User: The target is a small ubiquitin-related modifier (SUMO), a protein that cells attach to other proteins to regulate them.

Its sequence: MADQSQASCKTTGNNNTATGPAPASSSEYIKLRVVGQDSNEVHFRVKFGTSMGKLKKSYADRMGVDVGSLRFLFDGRRINDEDTPKTLEIEEDDIIEVYQEQVGGHFVQ

The starting minibinder, 69 residues long: SSRRRRYLRIIREARERARELRRKHGSNAYIDVGLEDDRLKATFLFDLDGGDYSEYERLFRWVLRAIRN

Predicted complex (target, then binder):
Amino acid sequence: MADQSQASCKTTGNNNTATGPAPASSSEYIKLRVVGQDSNEVHFRVKFGTSMGKLKKSYADRMGVDVGSLRFLFDGRRINDEDTPKTLEIEEDDIIEVYQEQVGGHFVQ
Amino acid sequence: SSRRRRYLRIIREARERARELRRKHGSNAYIDVGLEDDRLKATFLFDLDGGDYSEYERLFRWVLRAIRN
């Protein structure tokens, strides 16, 4: 029993935070760049668990267009409403491209 | 030209209003408006999960309306 004072104080510390505090329960934000075809950019600060459907709707509202008229791509893949920055593995300052969705397209019965 | 002069007026007003909003709401959101190649350019940064950004949205849409012209 050398050098241990019966108190559990010696083993409670997790000290590998390495100059940085542990991100225990604080919300983490990342900044995303949503780049349109014009001279507009909307930058979003979002949490990793945020629904991308919220982001798409928010962008469309700010542009004054219907969200269904827009197509959002990350790494060339379409972003679905249920996606999140976490599931897409989005990082700080990553770019989301916005294009016009095909309007007046085919009817599918 | 008169279009460029109109844009510079819009930019000045937008920047003034954006500065006031930033002062009121802190650094969680901002709008940056400028002129690039005779075009208005706007950037709107905000926290998606944040509160009411209706004042920012009105300003941003007002700027975007000018971009369409």

Where does the binder sit?

Model: It lies along the target strand that includes E41 to V46, beside a target helix bearing K54, L55, R62 and M63. The binder's second strand pairs with that strand through backbone hydrogen bonds, while the following loop and second helix add side-chain contacts. All structures and binding outcomes here are computed rather than measured.

User: How does the candidate S27R+K41Q compare with the start?

Model: It ranks about the same. In a binder loop, S27 grazes target R45, whereas R27 finds no steady partner. On the binder strand, K41 brushes target S39 and E41, and Q41 only S39. The start remains the parent sequence, meaning the best design so far, on which each candidate is built.

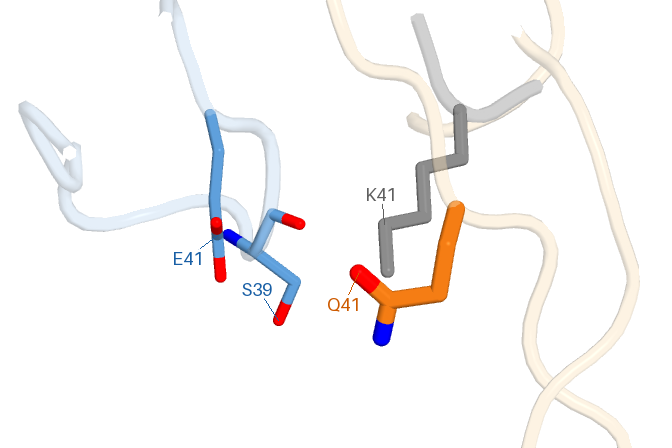
K41Q near target S39 and E41, with the old side chain gray, the new one orange and target residues blue. Only one of the repeated predictions is pictured each time, with dashes for its possible hydrogen bonds; the text follows the consensus of the predictions, so the two can differ.

User: What about F60E, in the second helix?

Model: F60E is predicted to bind worse and is dropped. Binder F60 rests against target V42 and R62, but the variant has no reliable placement. Glutamate could in principle pair with arginine, yet it probably cannot replace the ring's nonpolar packing.

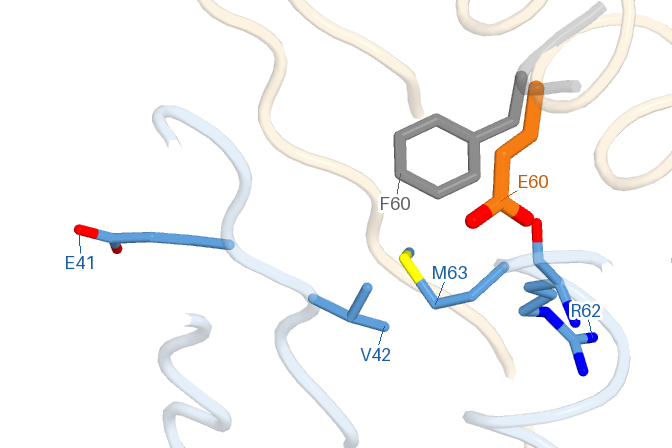
F60E overlaid on the parent's pose, with target V42, R62 and M63.

User: And the uncharged F60Q?

Model: It also underperforms in silico, with its pose uncertain. Since both polar replacements rank lower, losing the ring against target V42 and R62 is a likelier cause than charge alone. The binder keeps F60.

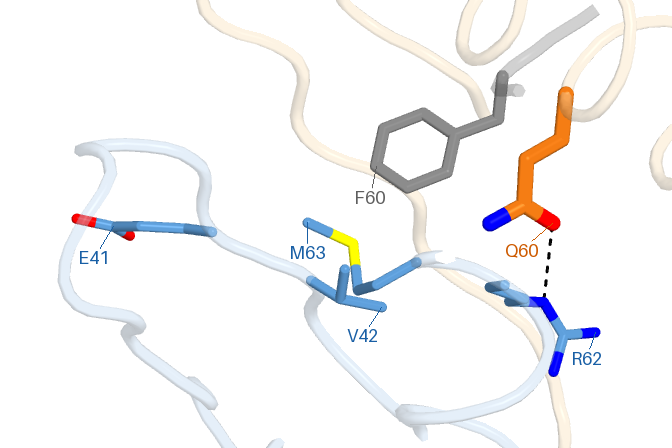
F60Q beside target V42, R62 and M63.

User: What does Y53M do in the loop after the pairing strand?

Model: Y53M ranks worse, so tyrosine stays. Binder Y53 only skims target R62, and methionine's contacts cannot be trusted because the variant's placement is unclear. So light an original contact does not explain the loss.

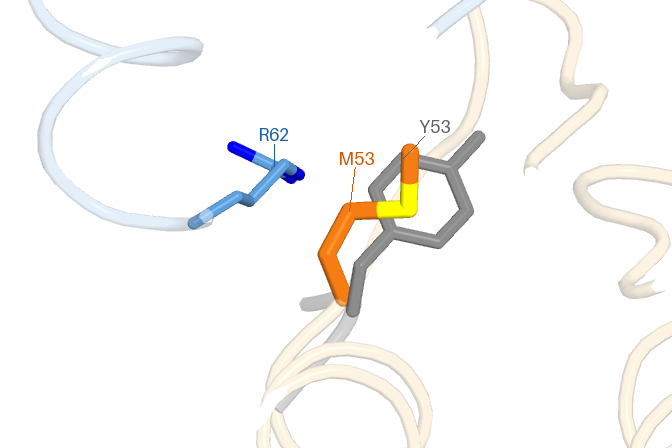
Y53M superimposed on the parent's pose, near target R62.

User: How does L48N fare in that loop?

Model: It is a poorer predicted binder and is set aside. Binder L48 nestles among target F44, V46, T50, K54 and L55, and its backbone bonds to that of target R45. No dependable pose emerges with asparagine, whose polar amide presumably suits this largely hydrophobic pocket badly.

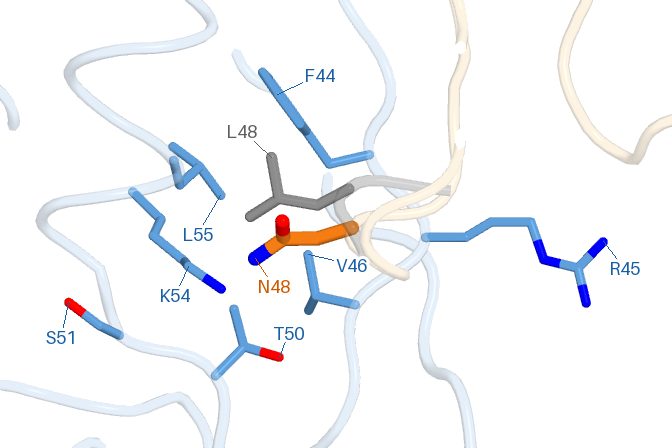
L48N laid onto the parent's pose, among target F44, V46, T50, K54 and L55.

User: What happens with I67L, near the end of the second helix?

Model: The ranking is essentially unchanged, and the parent sequence stands. Binder I67 has no lasting contact with the target, and leucine just reaches target D38.

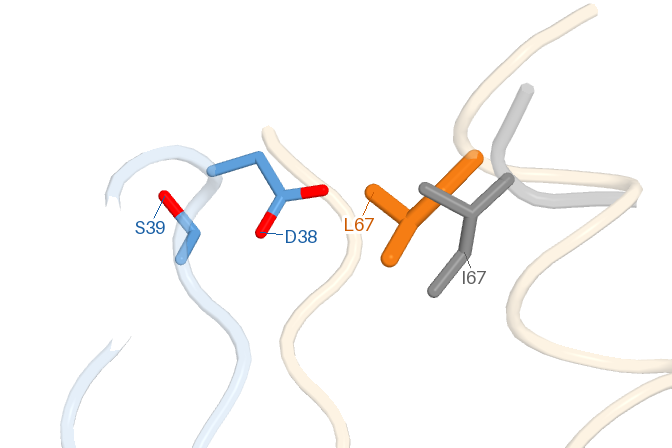
I67L near target D38 and S39.

User: And a larger side chain there, I67Y?

Model: I67Y ranks about level with the parent sequence and is not kept. Tyrosine brushes target S39 and N40, where isoleucine has no steady contact. Both replacements suggest that this position is too peripheral to matter much.

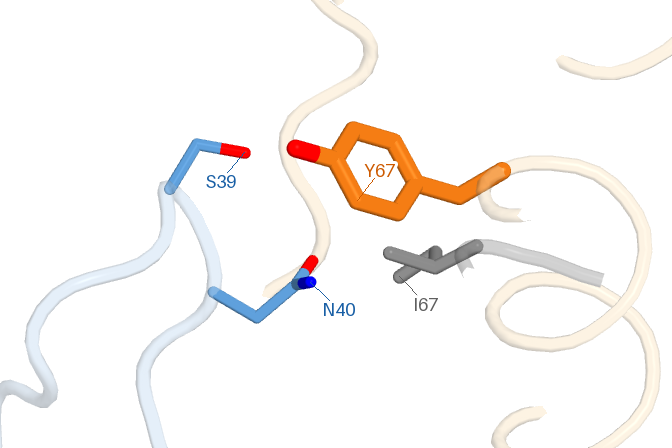
I67Y near target S39 and N40.

User: Back on the strand, what about K41Y?

Model: It is predicted to bind about as well, so lysine stays. Of lysine's faint contacts with target S39 and E41, tyrosine retains only the one with S39, and its ring finds no substantial packing.

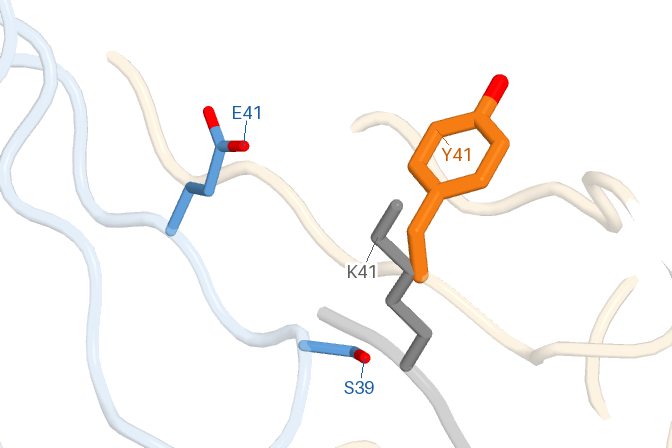
K41Y beside target S39 and E41.

User: What about its neighbour, with A42R?

Model: A42R underperforms in silico and is discarded. Binder A42 pairs backbone to backbone with target E41, while the variant cannot be placed with confidence. Arginine might look attractive near a glutamate, but its bulk may disturb the strand pairing or the binder's fold.

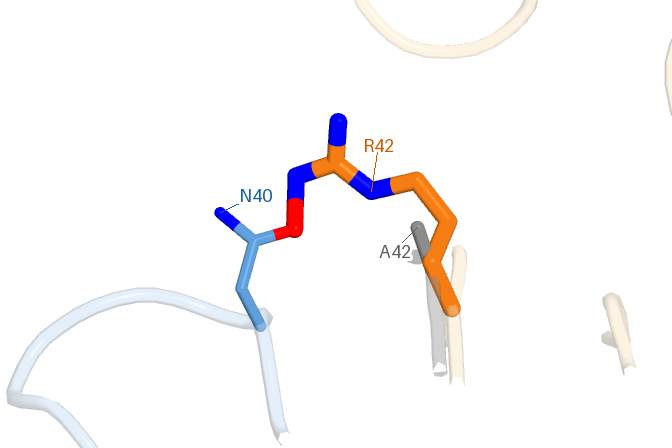
A42R near target N40.

User: How does K41I compare?

Model: K41I ranks worse and is not carried forward. Lysine's contacts with target S39 and E41 are marginal, and the variant's pose is unresolved. Glutamine and tyrosine are tolerated here, so lost charge alone is an unlikely cause, and the contacts offer no explanation.

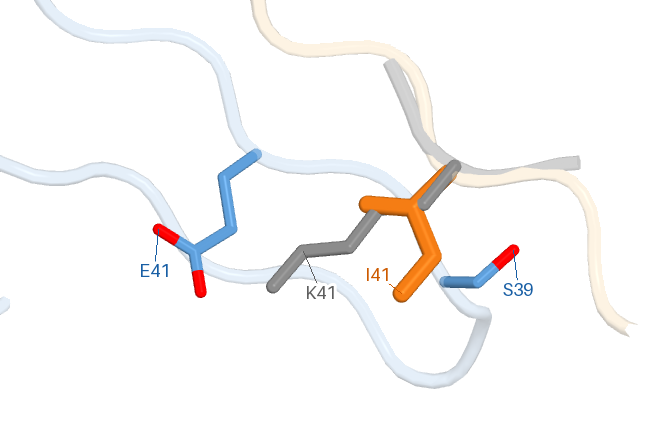
K41I overlaid on the parent's pose, beside target S39 and E41.

User: What does F44D do in the middle of the binder strand?

Model: It makes a poorer predicted binder, so the parent sequence is unchanged. Binder F44 forms backbone hydrogen bonds with target E41 and H43 and leans on target R62. The aspartate variant has no trustworthy pose, which suggests that an opposite charge near R62 is no substitute for the ring.

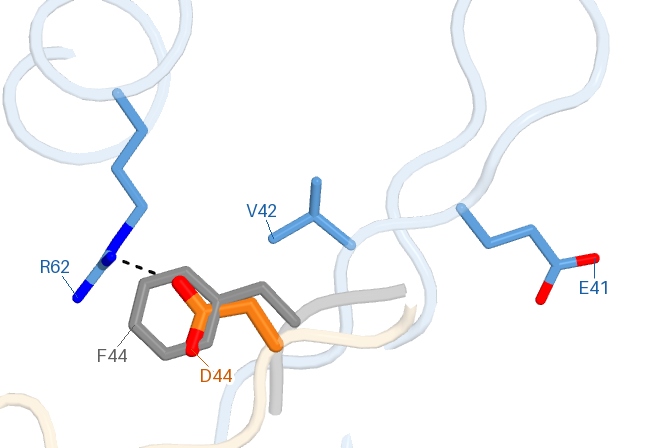
F44D with target E41, V42 and R62.

User: And F46T, further along that strand?

Model: F46T outperforms the parent sequence in silico by a wide margin and takes its place. Binder F46 packs against target V42, F44 and R62. Threonine keeps the packing on target F44 and the backbone bonds to H43 and R45, and adds a hydrogen bond to R62. The backbone of binder D47 also gains a bond to R62. A smaller, polar side chain plausibly lets that arginine settle against hydrogen-bonding partners.

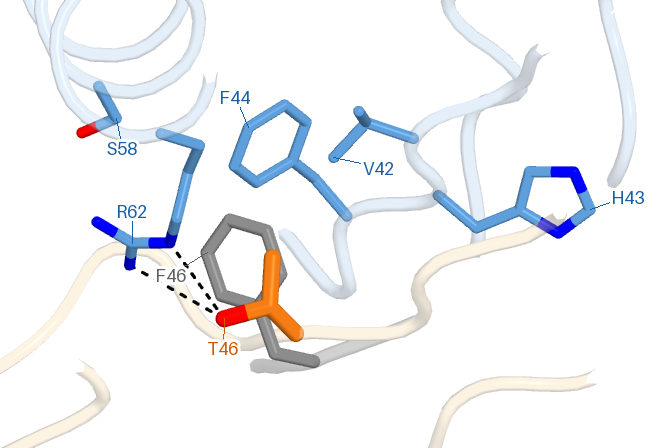
F46T among target V42, H43, F44, S58 and R62.

User: With T46 in place, what does L45Y+D47E do?

Model: This candidate is predicted to bind better, and both edits are carried forward. On the strand, binder L45 touches target K31, H43 and R45, whereas tyrosine packs only against H43, possibly benefiting from ring-to-ring contact. In the loop, E47 preserves aspartate's salt bridge to target R45 and backbone bond to R62. Binder T43 also gains packing against target E41. Neither edit appears alone, so neither can take the credit.

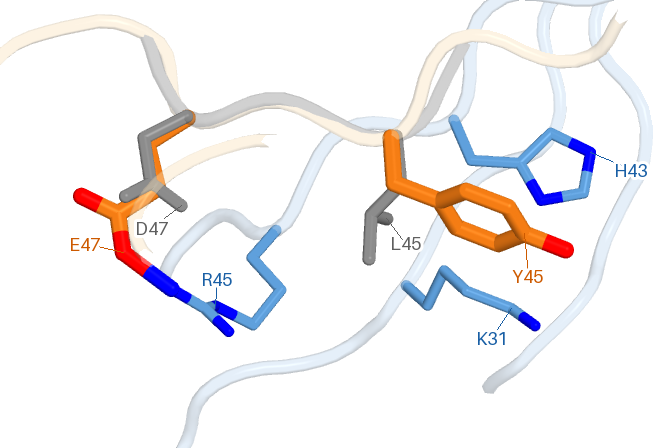
L45Y+D47E with target K31, H43 and R45.

User: How does F44S fare on this parent sequence?

Model: It ranks far worse, and the binder keeps F44. Serine maintains the backbone bonds to target E41 and H43, but trades packing against V42 and R62 for a hydrogen bond to R62. Elsewhere, binder T46 loses its packing on target F44, and binder E47 and Y53 lose their backbone bond and packing, respectively, with R62. Binder Y45 gains contact with target K31 and R45, and binder L48 a backbone bond to R45, without compensating. As with F44D, the missing ring seems to be the problem, perhaps because it helps position R62.

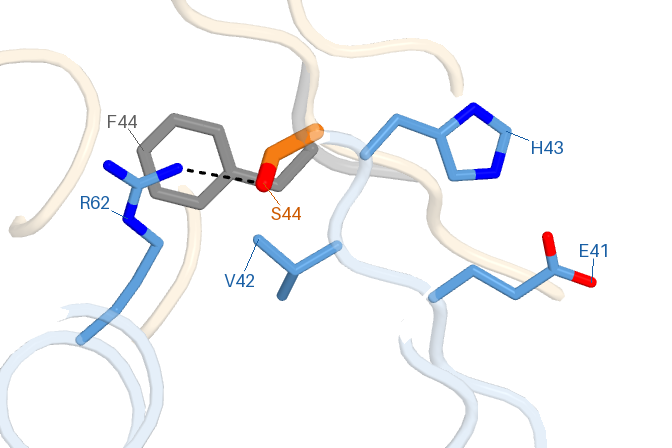
F44S with target E41, V42, H43 and R62.

User: What about L40A, earlier in the strand?

Model: L40A is a better predicted binder and becomes the parent sequence. Neither leucine nor alanine makes steady contact with the target, so the contacts do not explain the gain. An effect on the binder's own packing is possible.

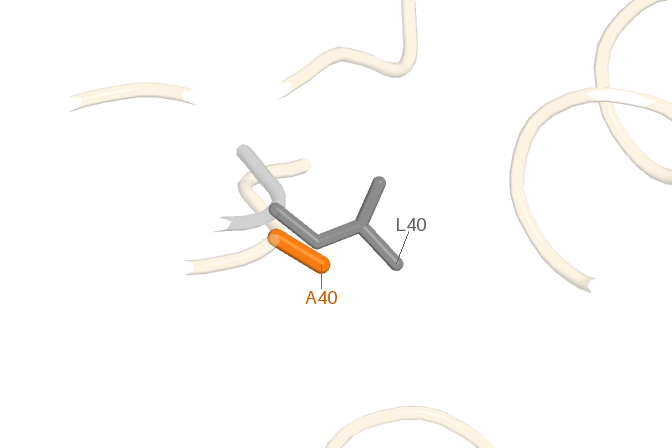
L40A, with no target residue close enough to be drawn.

User: And Y53D in the loop?

Model: Y53D is predicted to bind far worse and is dropped. In this parent sequence, binder Y53 packs against target R62. Aspartate forms a salt bridge instead, while binder E47 loses its backbone bond to R62 and binder L48 gains one to target R45. Taken with Y53M, this suggests that tyrosine supports the arrangement around R62 in a way that neither a flexible nonpolar chain nor a negative charge does.

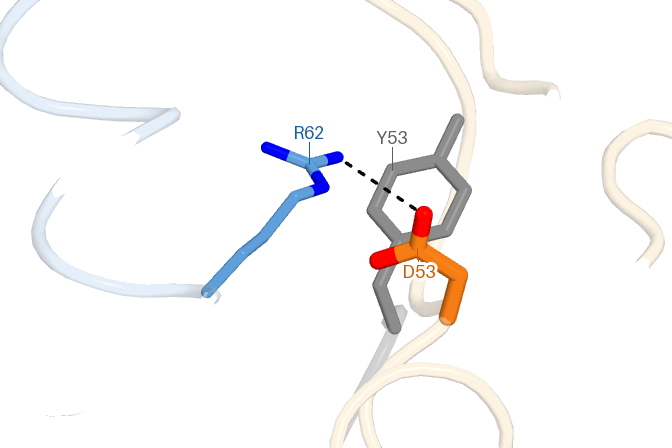
Y53D beside target R62.

User: Which design is best overall?

Model: The one carrying L40A+L45Y+F46T+D47E, which ranks far better than the start and has a confidently predicted interface.

Its sequence: SSRRRRYLRIIREARERARELRRKHGSNAYIDVGLEDDRAKATFYTELDGGDYSEYERLFRWVLRAIRN

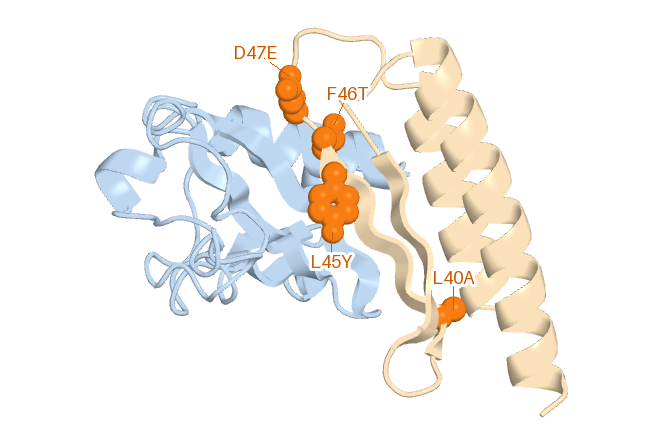
The final complex, with the target pale blue, the binder pale orange and side chains that differ from the start as orange spheres.

User: What does this target want from a binder?

Model: The predictions favor a strand whose positions 42, 44 and 46 pair with the backbone of target E41, H43 and R45. Around it, binder L48 fills the hydrophobic pocket by target F44, V46 and L55, and binder D49 forms a salt bridge with target K54. From the helix, nonpolar F60 and L64 cover target V42 and M63.

Target R62 appears to need both packing and polar partners. The binder supplies aromatic rings at 44 and 53, a small hydrogen-bonding threonine at 46, the backbone at 47 and a salt bridge from E57. The predictions also favor binder Y45 and E47 as a pair, and alanine at 40 for unclear reasons.

They disfavor polar replacements at binder positions 44, 48 and 60, methionine or aspartate at 53, arginine at 42 and isoleucine at 41. Above all, they argue against giving up the ring at 44 or 53 for a hydrogen bond or salt bridge to target R62.